The target was an HPt domain-containing protein from a Marinilabiliales bacterium.

Target sequence: MDRQTKIVDLTYLKSMSEGNDELIKEMIDIFKKQIPEFLTEMNSFYEQGKFESLGALAHKAKSSVYIMGMSDLAAKLKDFELLAKKGEKQETYPNYIKEFEKSCAAAIDELDQLFS

Starting antibody Fv, with heavy (HC) and light (LC) chains each numbered sequentially: VH: QVQLVQSGAEVKKPGSSVKVSCKASGGSVYLGAVSWVRQAPGQGLEWMGWIFAVFGQENYAQKFQGRVIITADESSNTAYMELNSLKSEDTAVYYCAKAIYILYKEDGETKTKYEEIWGQGTMVTVSS VL: DIVLTQTPLSLPVSLGDQASISCRSSQSLLYSNGNNYLHWYLQKPGQSPKLLIYKASDRASGVPDRFSGSGSGTDFTLKISRVEAEDLGVYFCSQNILLRTQTFGAGTKLELK

In silico complex, binder last:
């Protein structure tokens, strides 16, 4: 069931959890709770012009999506982190945040279908 | 390739606190659990707690609940264990340990290799 | 709380002997996925502990074939087919069946007669 996801790949999470389904489900629930917190803080730092903090937050978000096997999103968050820490191409930051939101919403939908 | 290097030995008075650091190189303290284990002189291993920083999760052995704080700082790639209200029985070597999961492909399938790395230990002596 | 009881606490051997160390758990360590969450560590004198066996029977990377783990549920055994000088030290079993806590057995000291 969990091997057929298009957005997530749970191989890493299963290894970290040593194959324990209850721990896997709990980590997924924590991931779901993190996403709105990341989005709230990303938008706040962007609005305040705190771009170094925004970059650090993008780095943390990258770690979370990496564990969920979201390699393409992790790569985009790495680009965002590097740009934000330099304060470069600031007009692109809302698009990075939007892409993060969209990809995570799709990932959560997949996870809900797997683990309702 | 992953290494954990701990802070140096400390001598403390009863009632004080100690904070031991565990700096990782070649890996991330955020991408796996970091555990803290202590060993009193001539005695066995005693698990103190663990942190899974990427998910903001930590858990402590019942014996240490309320006295131990385990944290991680992603920017310095360092985990910390702070033990408060020290007593003479807290004299021990304190270890950090980290599980390492290496993803690789074999015959088109993603697989993992498990490793466990321990720091060198930090002697904490509590005496008047 | 899950208690691990190791026997013997001290195991005198000659080099070349077979050695066997037991670990008994107060509760089953067999999870519904078929895994036993019981692990074995060796701590050589003056060194940090090193993982030998995980999930009852899987050798960690670099661990020689003379080490083998067996058992299921509550009873587990670590065997060394031919003891070498580098095998001397203290062996600990450990469990993490609930994954949020870990406990260790008291240790078995493997030492020369």
């Amino acid at each position: 069931m969990d091997r057929q996801t298009k957005i997530v790949d749970l191989t890493y999470l299963k290894s970290m959890s040593e194959g324990n389904d209850e721990l896997i489900k709990e980590m997924i629930d924590i991931f779901k709770k993190q996403i709105p917190e990341f989005l709230t803080e990303m938008n706040s730092f962007y609005e305040q012009g705190k771009f170094e903090s925004l970059g650090a937050l993008a780095h943390k978000a990258k770690s979370s999506v990496y564990i969920m096997g979201m390699s393409d999103l992790a790569a985009k968050l790495k680009d965002f982190e590097l740009l934000a820490k330099k304060g470069e191409k600031q007009e692109t930051y809302p698009n990075y945040i939007k892409e993060f939101e969209k990809s995570c919403a799709a990932a959560i939908d997949e996870l809900d279908q797997l683990f309702s | 390739q992953v290494q954990l290097v701990q802070s140096g030995a400390e001598v403390k008075k009863p009632g004080s606190s100690v904070k031991v650091s565990c700096k990782a190189s070649g890996g991330s303290v955020y991408l796996g659990a970091v555990s803290w284990v202590r060993q009193a002189p001539g005695q066995g291993l005693e698990w103190m707690g663990w942190i899974f920083a990427v998910f903001g999760q930590e858990n402590y052995a019942q014996k240490f609940q309320g006295r131990v704080i385990i944290t991680a700082d992603e920017s310095s790639n360092t985990a910390y264990m702070e033990l408060n209200s020290l007593k003479s029985e807290d004299t021990a070597v304190y270890y950090c340990a980290k599980a390492i999961y290496i993803l690789y492909k074999e015959d088109g399938e993603t697989k993992t290799k498990y490793e466990e790395i321990w720091g060198q230990g930090t002697m904490v002596t509590v005496s008047s | 709380d899950i208690v691990l009881t190791q026997t013997p606490l001290s195991l005198p051997v000659s080099l070349g002997d077979q050695a066997s160390i037991s670990c008994r758990s107060s509760q089953s360590l067999l999870y519904s996925n078929g895994n036993n969450y019981l692990h074995w560590y060796l701590q050589k004198p003056g060194q940090s502990p090193k993982l030998l066996i995980y999930k009852a029977s899987d050798r960690a990377s670099g661990v020689p074939d003379r080490f083998s783990g067996s058992g299921s549920g509550t009873d587990f055994t670590l065997k060394i087919s031919r003891v070498e000088a580098e095998d001397l030290g203290v062996y600990f079993c450990s469990q993490n069946i609930l994954l949020r806590t870990q406990t260790f057995g008291a240790g078995t000291k493997l030492e020369l007669k």

All structures and binding effects here were computed and would need experiments to confirm them.

## Design 1

HC G56W/T112K and LC K55A were applied to the starting Fv. HC Gly56 had no stable contact, HC Thr112 hydrogen-bonded to target Ser15, and LC Lys55 lay against target Glu18. The binder bearing these swaps was predicted to engage the target far less tightly than the parent, and they were dropped. No reliable pose emerged, though lost polar complementarity or tryptophan's bulk could have been responsible.

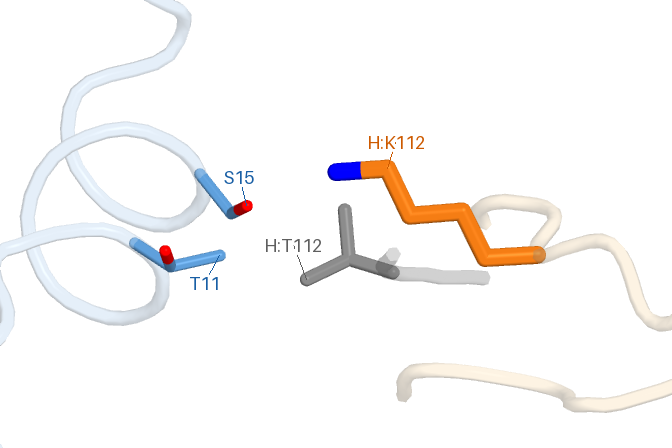
HC T112K overlaid on the parent's pose near target Thr11 and Ser15, with the old side chain gray, the new one orange and target residues blue. The close-ups each come from a single predicted structure, whose polar contacts are dashed; only those that persist from model to model count as bonds in the text.

## Design 2

HC V54I/G56Y came with LC R100Y. HC Val54 had made a backbone hydrogen bond to target Gln34 and nestled against Ser63, Ser64 and Ile67, while LC Arg100 formed a salt bridge with target Glu26. Once these swaps were made, the modelled interaction was severely undermined, so the parent stayed. The complex could not be placed with confidence; crowding in CDR-H2 and the missing positive charge were both plausible causes.

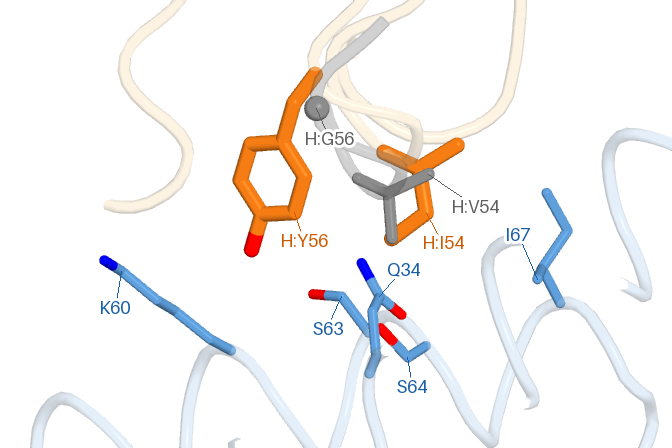
HC V54I/G56Y with target Gln34, Lys60, Ser63, Ser64 and Ile67.

## Design 3

HC G56Q was paired with LC Y37F. LC Tyr37 had rested on target Glu18 and hydrogen-bonded to its backbone. The variant was predicted to bind about as strongly as the parent and was not kept. HC Gln56 found no lasting partner. LC Phe37 still rested on target Glu18, and LC Asn33 gained a hydrogen bond to that residue's backbone, perhaps compensating for the missing hydroxyl.

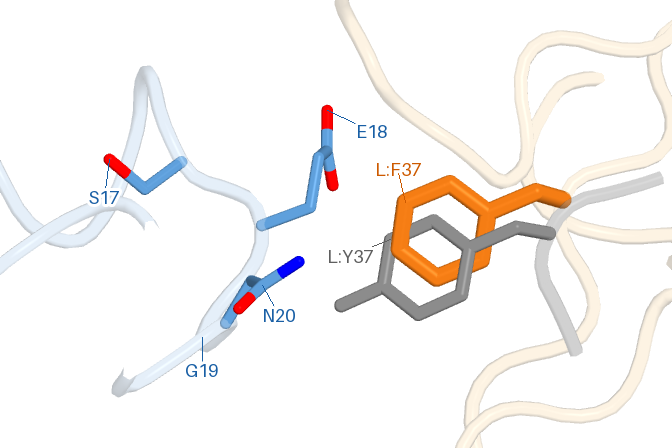
LC Y37F beside target Ser17, Glu18, Gly19 and Asn20.

## Design 4

HC L103F and LC R100H replaced a leucine lying against target Tyr12 and the arginine paired with target Glu26. Carrying them, the binder was expected to bind far worse than the parent, which was retained. There was no dependable pose to inspect. Histidine, shorter and mostly neutral, was probably a poor partner for glutamate, but the larger phenylalanine might also have fitted badly.

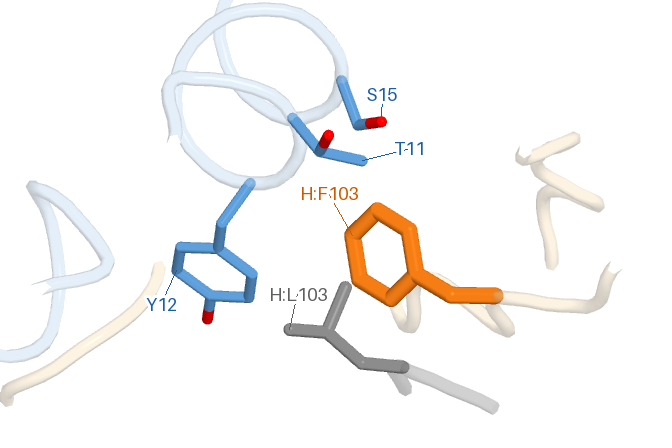
HC L103F near target Thr11, Tyr12 and Ser15.

## Design 5

HC F55H/L103Y was combined with LC Y31R. HC Phe55 had sat among target Met27, Ile30, Phe31 and Ile67, HC Leu103 touched target Tyr12, and LC Tyr31 hydrogen-bonded to target Asn20. This binder was modelled as engaging the target much less tightly and was discarded. Its pose was unresolved. Polar histidine seemed ill suited to so hydrophobic a patch, although the other swaps could have contributed.

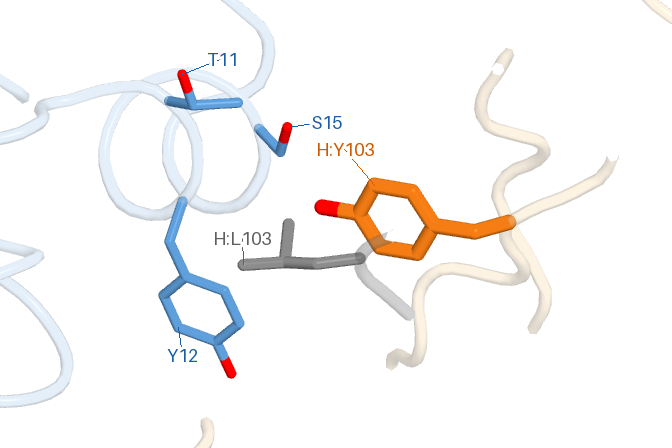
HC L103Y overlaid on the parent's pose near target Thr11, Tyr12 and Ser15.

## Design 6

HC Y30P/G56S changed a tyrosine that only grazed target Lys60 and the glycine with no stable contact. With these swaps made, the predicted interaction was strengthened, and this design became the parent.

HC Pro30 settled against target Ser63, Tyr66 and Ile67, and HC Val29 also reached Tyr66. HC Leu31 gave up its contacts with target Ser63 and Tyr66 and its hydrogen bond to Tyr12, while framework HC Glu74 gained a backbone hydrogen bond to target His59. The compact, rigid proline may have reseated CDR-H1 on this helix. HC Ser56 made no persistent contact, but an indirect contribution could not be excluded.

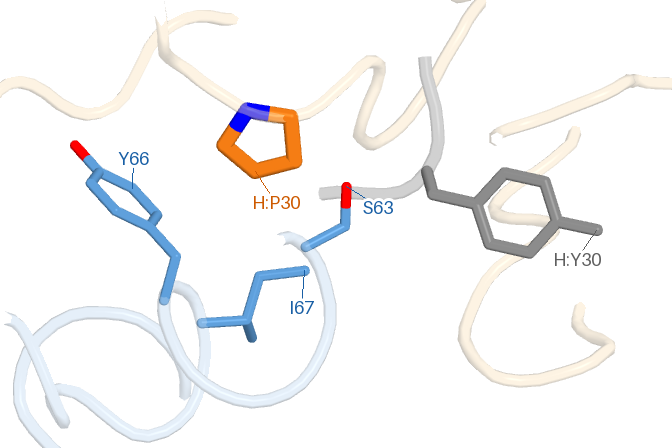
HC Y30P at target Ser63, Tyr66 and Ile67, with the old binder overlaid on the new pose.

## Design 7

HC P30Y/Y101H/T112S reverted the proline and altered CDR-H3, where HC Tyr101 covered target Tyr12, Ser15 and Met16, and HC Thr112 touched target Thr11 and Ser15. The variant was predicted to bind less strongly and was set aside.

HC Tyr30 only brushed target Lys60, leaving HC Leu31 to cover the proline's site. HC His101 kept the same neighbors and added a hydrogen bond to target Ser15. HC Ser112 held its hydrogen bond but lost its packing. Smaller, more polar side chains may have buried this surface less well, though the reversion confounded the comparison.

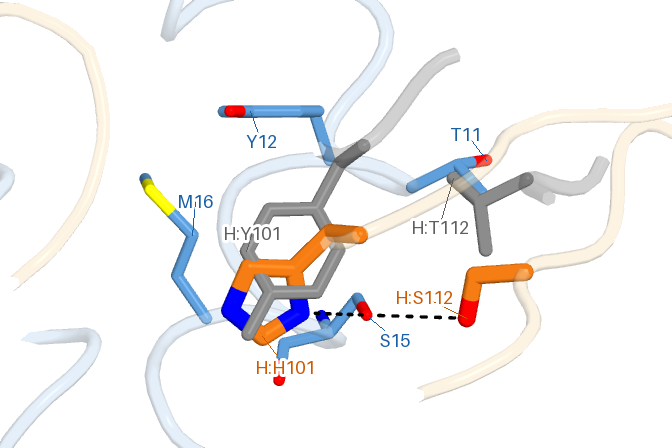
HC Y101H/T112S with target Thr11, Tyr12, Ser15 and Met16.

## Design 8

HC P30Q/V54E/F55Q replaced the residues surrounding target Ile67, of which HC Val54 also contacted target Gln34 and Ser64, and HC Phe55 target Met27, Ile30 and Phe31. Carrying these swaps, the binder was expected to bind far worse, so the parent stood. No credible pose was found. Burying polar and charged groups against this largely nonpolar surface was probably costly.

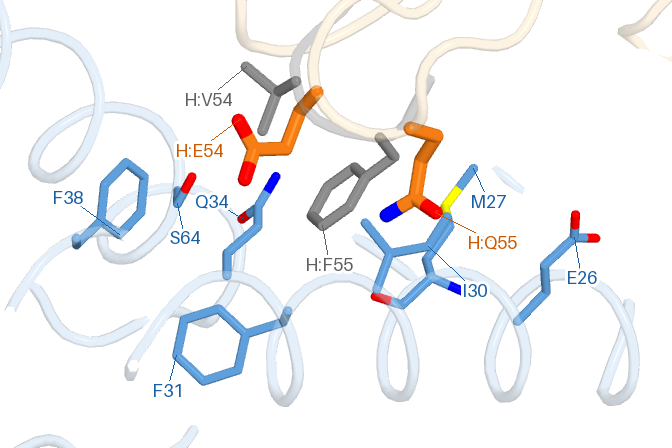
HC V54E/F55Q overlaid on the parent's pose near target Met27, Ile30, Phe31, Gln34 and Ser64.

## Design 9

HC P30Y was joined by LC Y31D. HC Pro30 had lain on target Ser63, Tyr66 and Ile67, while LC Tyr31 only skimmed target Glu18 in this parent. The binder was predicted to engage the target far less tightly, and neither swap was kept. HC Tyr30 made only glancing contacts, and LC Asp31 had no stable partner. Repulsion from target Glu18 was possible, but the contacts did not explain so large a drop.

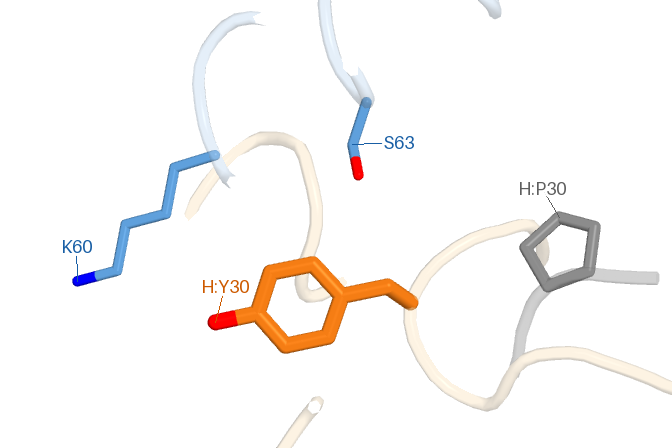
HC P30Y near target Lys60 and Ser63, with the old binder overlaid on the new pose.

## Design 10

HC P30Y was next paired with LC N35Y, at an asparagine on the fringe of target Glu18. Once both were made, the computed interaction was roughly preserved, and the parent was unchanged. Both tyrosines stayed marginal, and HC Leu31 again covered target Ser63, Tyr66 and Ile67. Either leucine substituted adequately for the proline's packing, or LC Tyr35 offset a loss. This also cast suspicion on LC Asp31 in design 9.

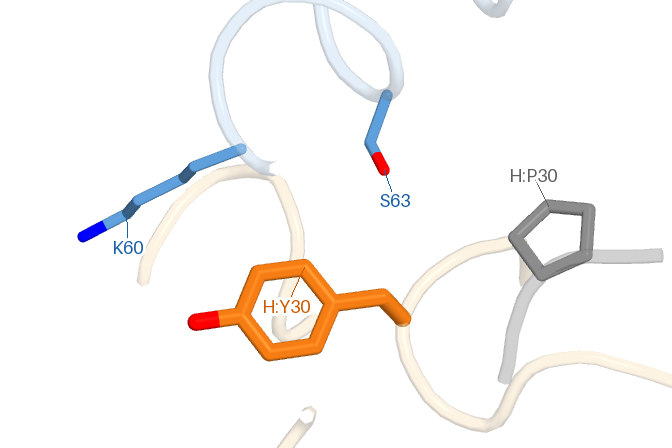
HC P30Y beside target Lys60 and Ser63, with the old binder overlaid on the new pose.

## Design 11

HC P30Y/G32D/S56G undid the swaps of design 6 and replaced a glycine in slight contact with target Tyr12. The variant was predicted to bind less strongly and was not adopted. HC Asp32 hydrogen-bonded to target Tyr12, HC Tyr30 touched target Ser63, and HC Glu74 lost its backbone bond to target His59. The new hydrogen bond apparently did not make up for the reversions.

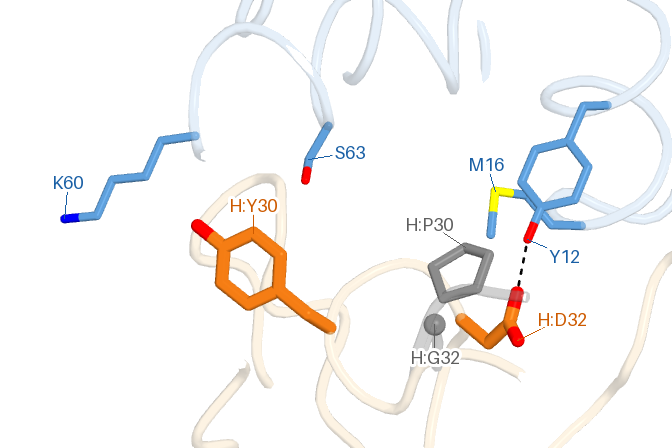
HC P30Y/G32D with target Tyr12, Met16, Lys60 and Ser63, the old binder overlaid on the new pose.

## Design 12

HC Y101F and LC K55I changed the tyrosine covering target Tyr12, Ser15 and Met16 and a lysine that, in this parent, formed a salt bridge with target Glu18. Carrying them, the binder was expected to bind worse, and both were dropped. HC Phe101 preserved the ring's contacts, whereas LC Ile55 merely lay against target Glu18. The lost charge pair was the likelier cause, though it was not tested alone.

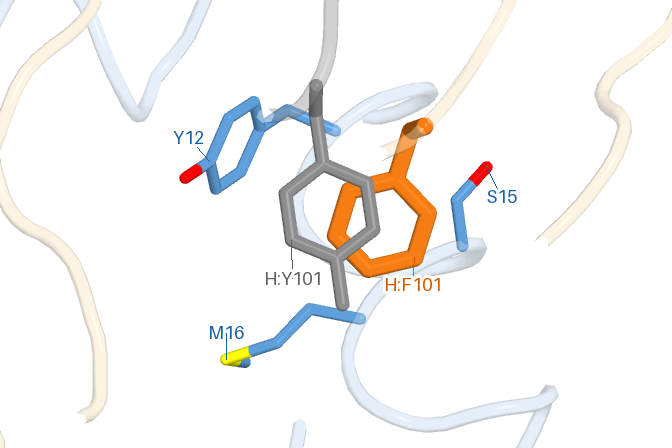
HC Y101F against target Tyr12, Ser15 and Met16.

## Design 13

HC Q57K came with LC N35Y/I97L. HC Gln57 had hydrogen-bonded to target Glu26, LC Asn35 grazed target Glu18, and LC Ile97 had no regular contact. The binder bearing these swaps was predicted to engage the target far more tightly and became the parent.

HC Lys57 formed a salt bridge with target Glu26, displacing LC Arg100 from that role, and lay along target Leu23 and Met27. Lysine plausibly suited the site by pairing a charged tip with a nonpolar stem. Neither new LC residue held a contact, but LC Leu98 gained packing and a backbone hydrogen bond with target Asn20, so the light chain may have shared the credit.

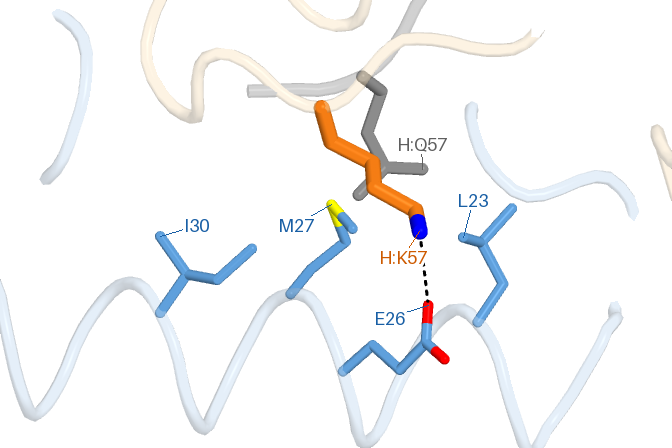
HC Q57K with target Leu23, Glu26, Met27 and Ile30.

## Design 14

HC P30Y/E115R was combined with LC Y31D. HC Pro30 still lay on target Ser63, Tyr66 and Ile67, HC Glu115 had no stable contact, and LC Tyr31 brushed target Gly19. With these swaps, the modelled interaction was badly undermined, and none was kept.

HC Tyr30 touched only target Ser63, and neither new charge found a partner. HC Phe55 lost target Phe31, and LC Leu98 lost its packing on target Asn20. As in design 9, aspartate near the target's acidic loop was a suspect.

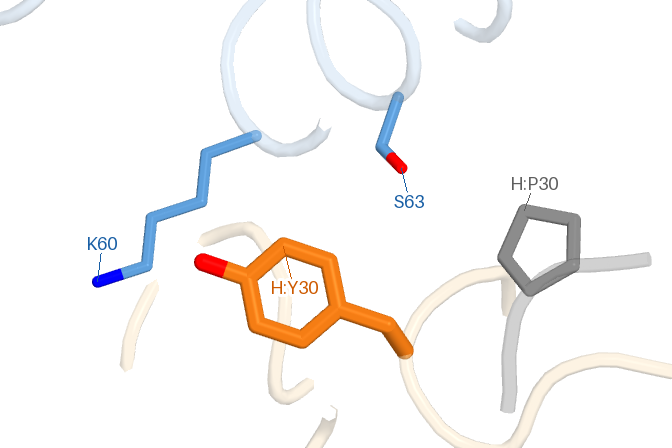
HC P30Y near target Lys60 and Ser63, with the old binder overlaid on the new pose.

## What the predictions favored

Design 13 was the best overall, carrying HC Y30P/G56S/Q57K and LC N35Y/I97L. It was predicted to bind far better than the starting Fv, with a confidently modelled interface.

Final sequence: VH: QVQLVQSGAEVKKPGSSVKVSCKASGGSVPLGAVSWVRQAPGQGLEWMGWIFAVFSKENYAQKFQGRVIITADESSNTAYMELNSLKSEDTAVYYCAKAIYILYKEDGETKTKYEEIWGQGTMVTVSS VL: DIVLTQTPLSLPVSLGDQASISCRSSQSLLYSNGYNYLHWYLQKPGQSPKLLIYKASDRASGVPDRFSGSGSGTDFTLKISRVEAEDLGVYFCSQNLLLRTQTFGAGTKLELK

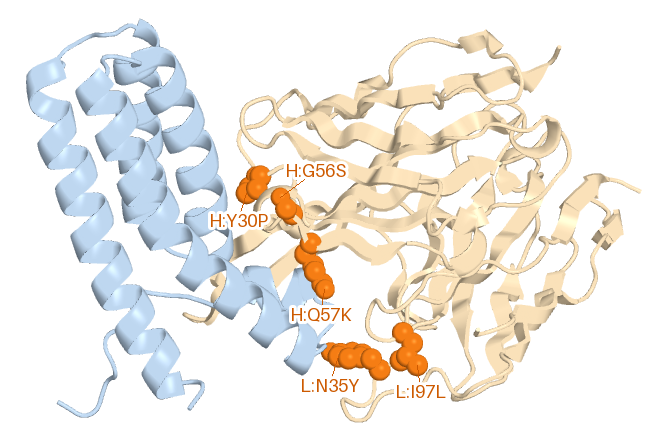
The final complex, with the target pale blue, the binder pale orange and side chains that differ from the start as orange spheres.

The predictions favored a hydrophobic center: aromatic HC Phe52 and Phe55 over target Met16, Leu23, Met27, Ile30, Phe31 and Ile67, with compact HC Val54 and Pro30 along the Ser63 helix. Aromatic HC Tyr101, aliphatic Leu103 and hydrogen-bonding Thr112 covered the patch formed by target Tyr12, Ser15 and Met16. At the edges, the models favored positive partners for the target's glutamates, HC Lys57 for Glu26 and LC Lys55 for Glu18, alongside hydrogen bonds from HC Glu74 to target His59 and Ser63 and from LC Leu98 to target Asn20.

They disfavored designs with polar residues at HC 54 or 55, aromatics at HC 56 or 103, a charge at LC 31, or an uncharged replacement for LC Lys55 or, while it paired with target Glu26, LC Arg100. Because every design combined swaps, these preferences remained inferences about individual positions.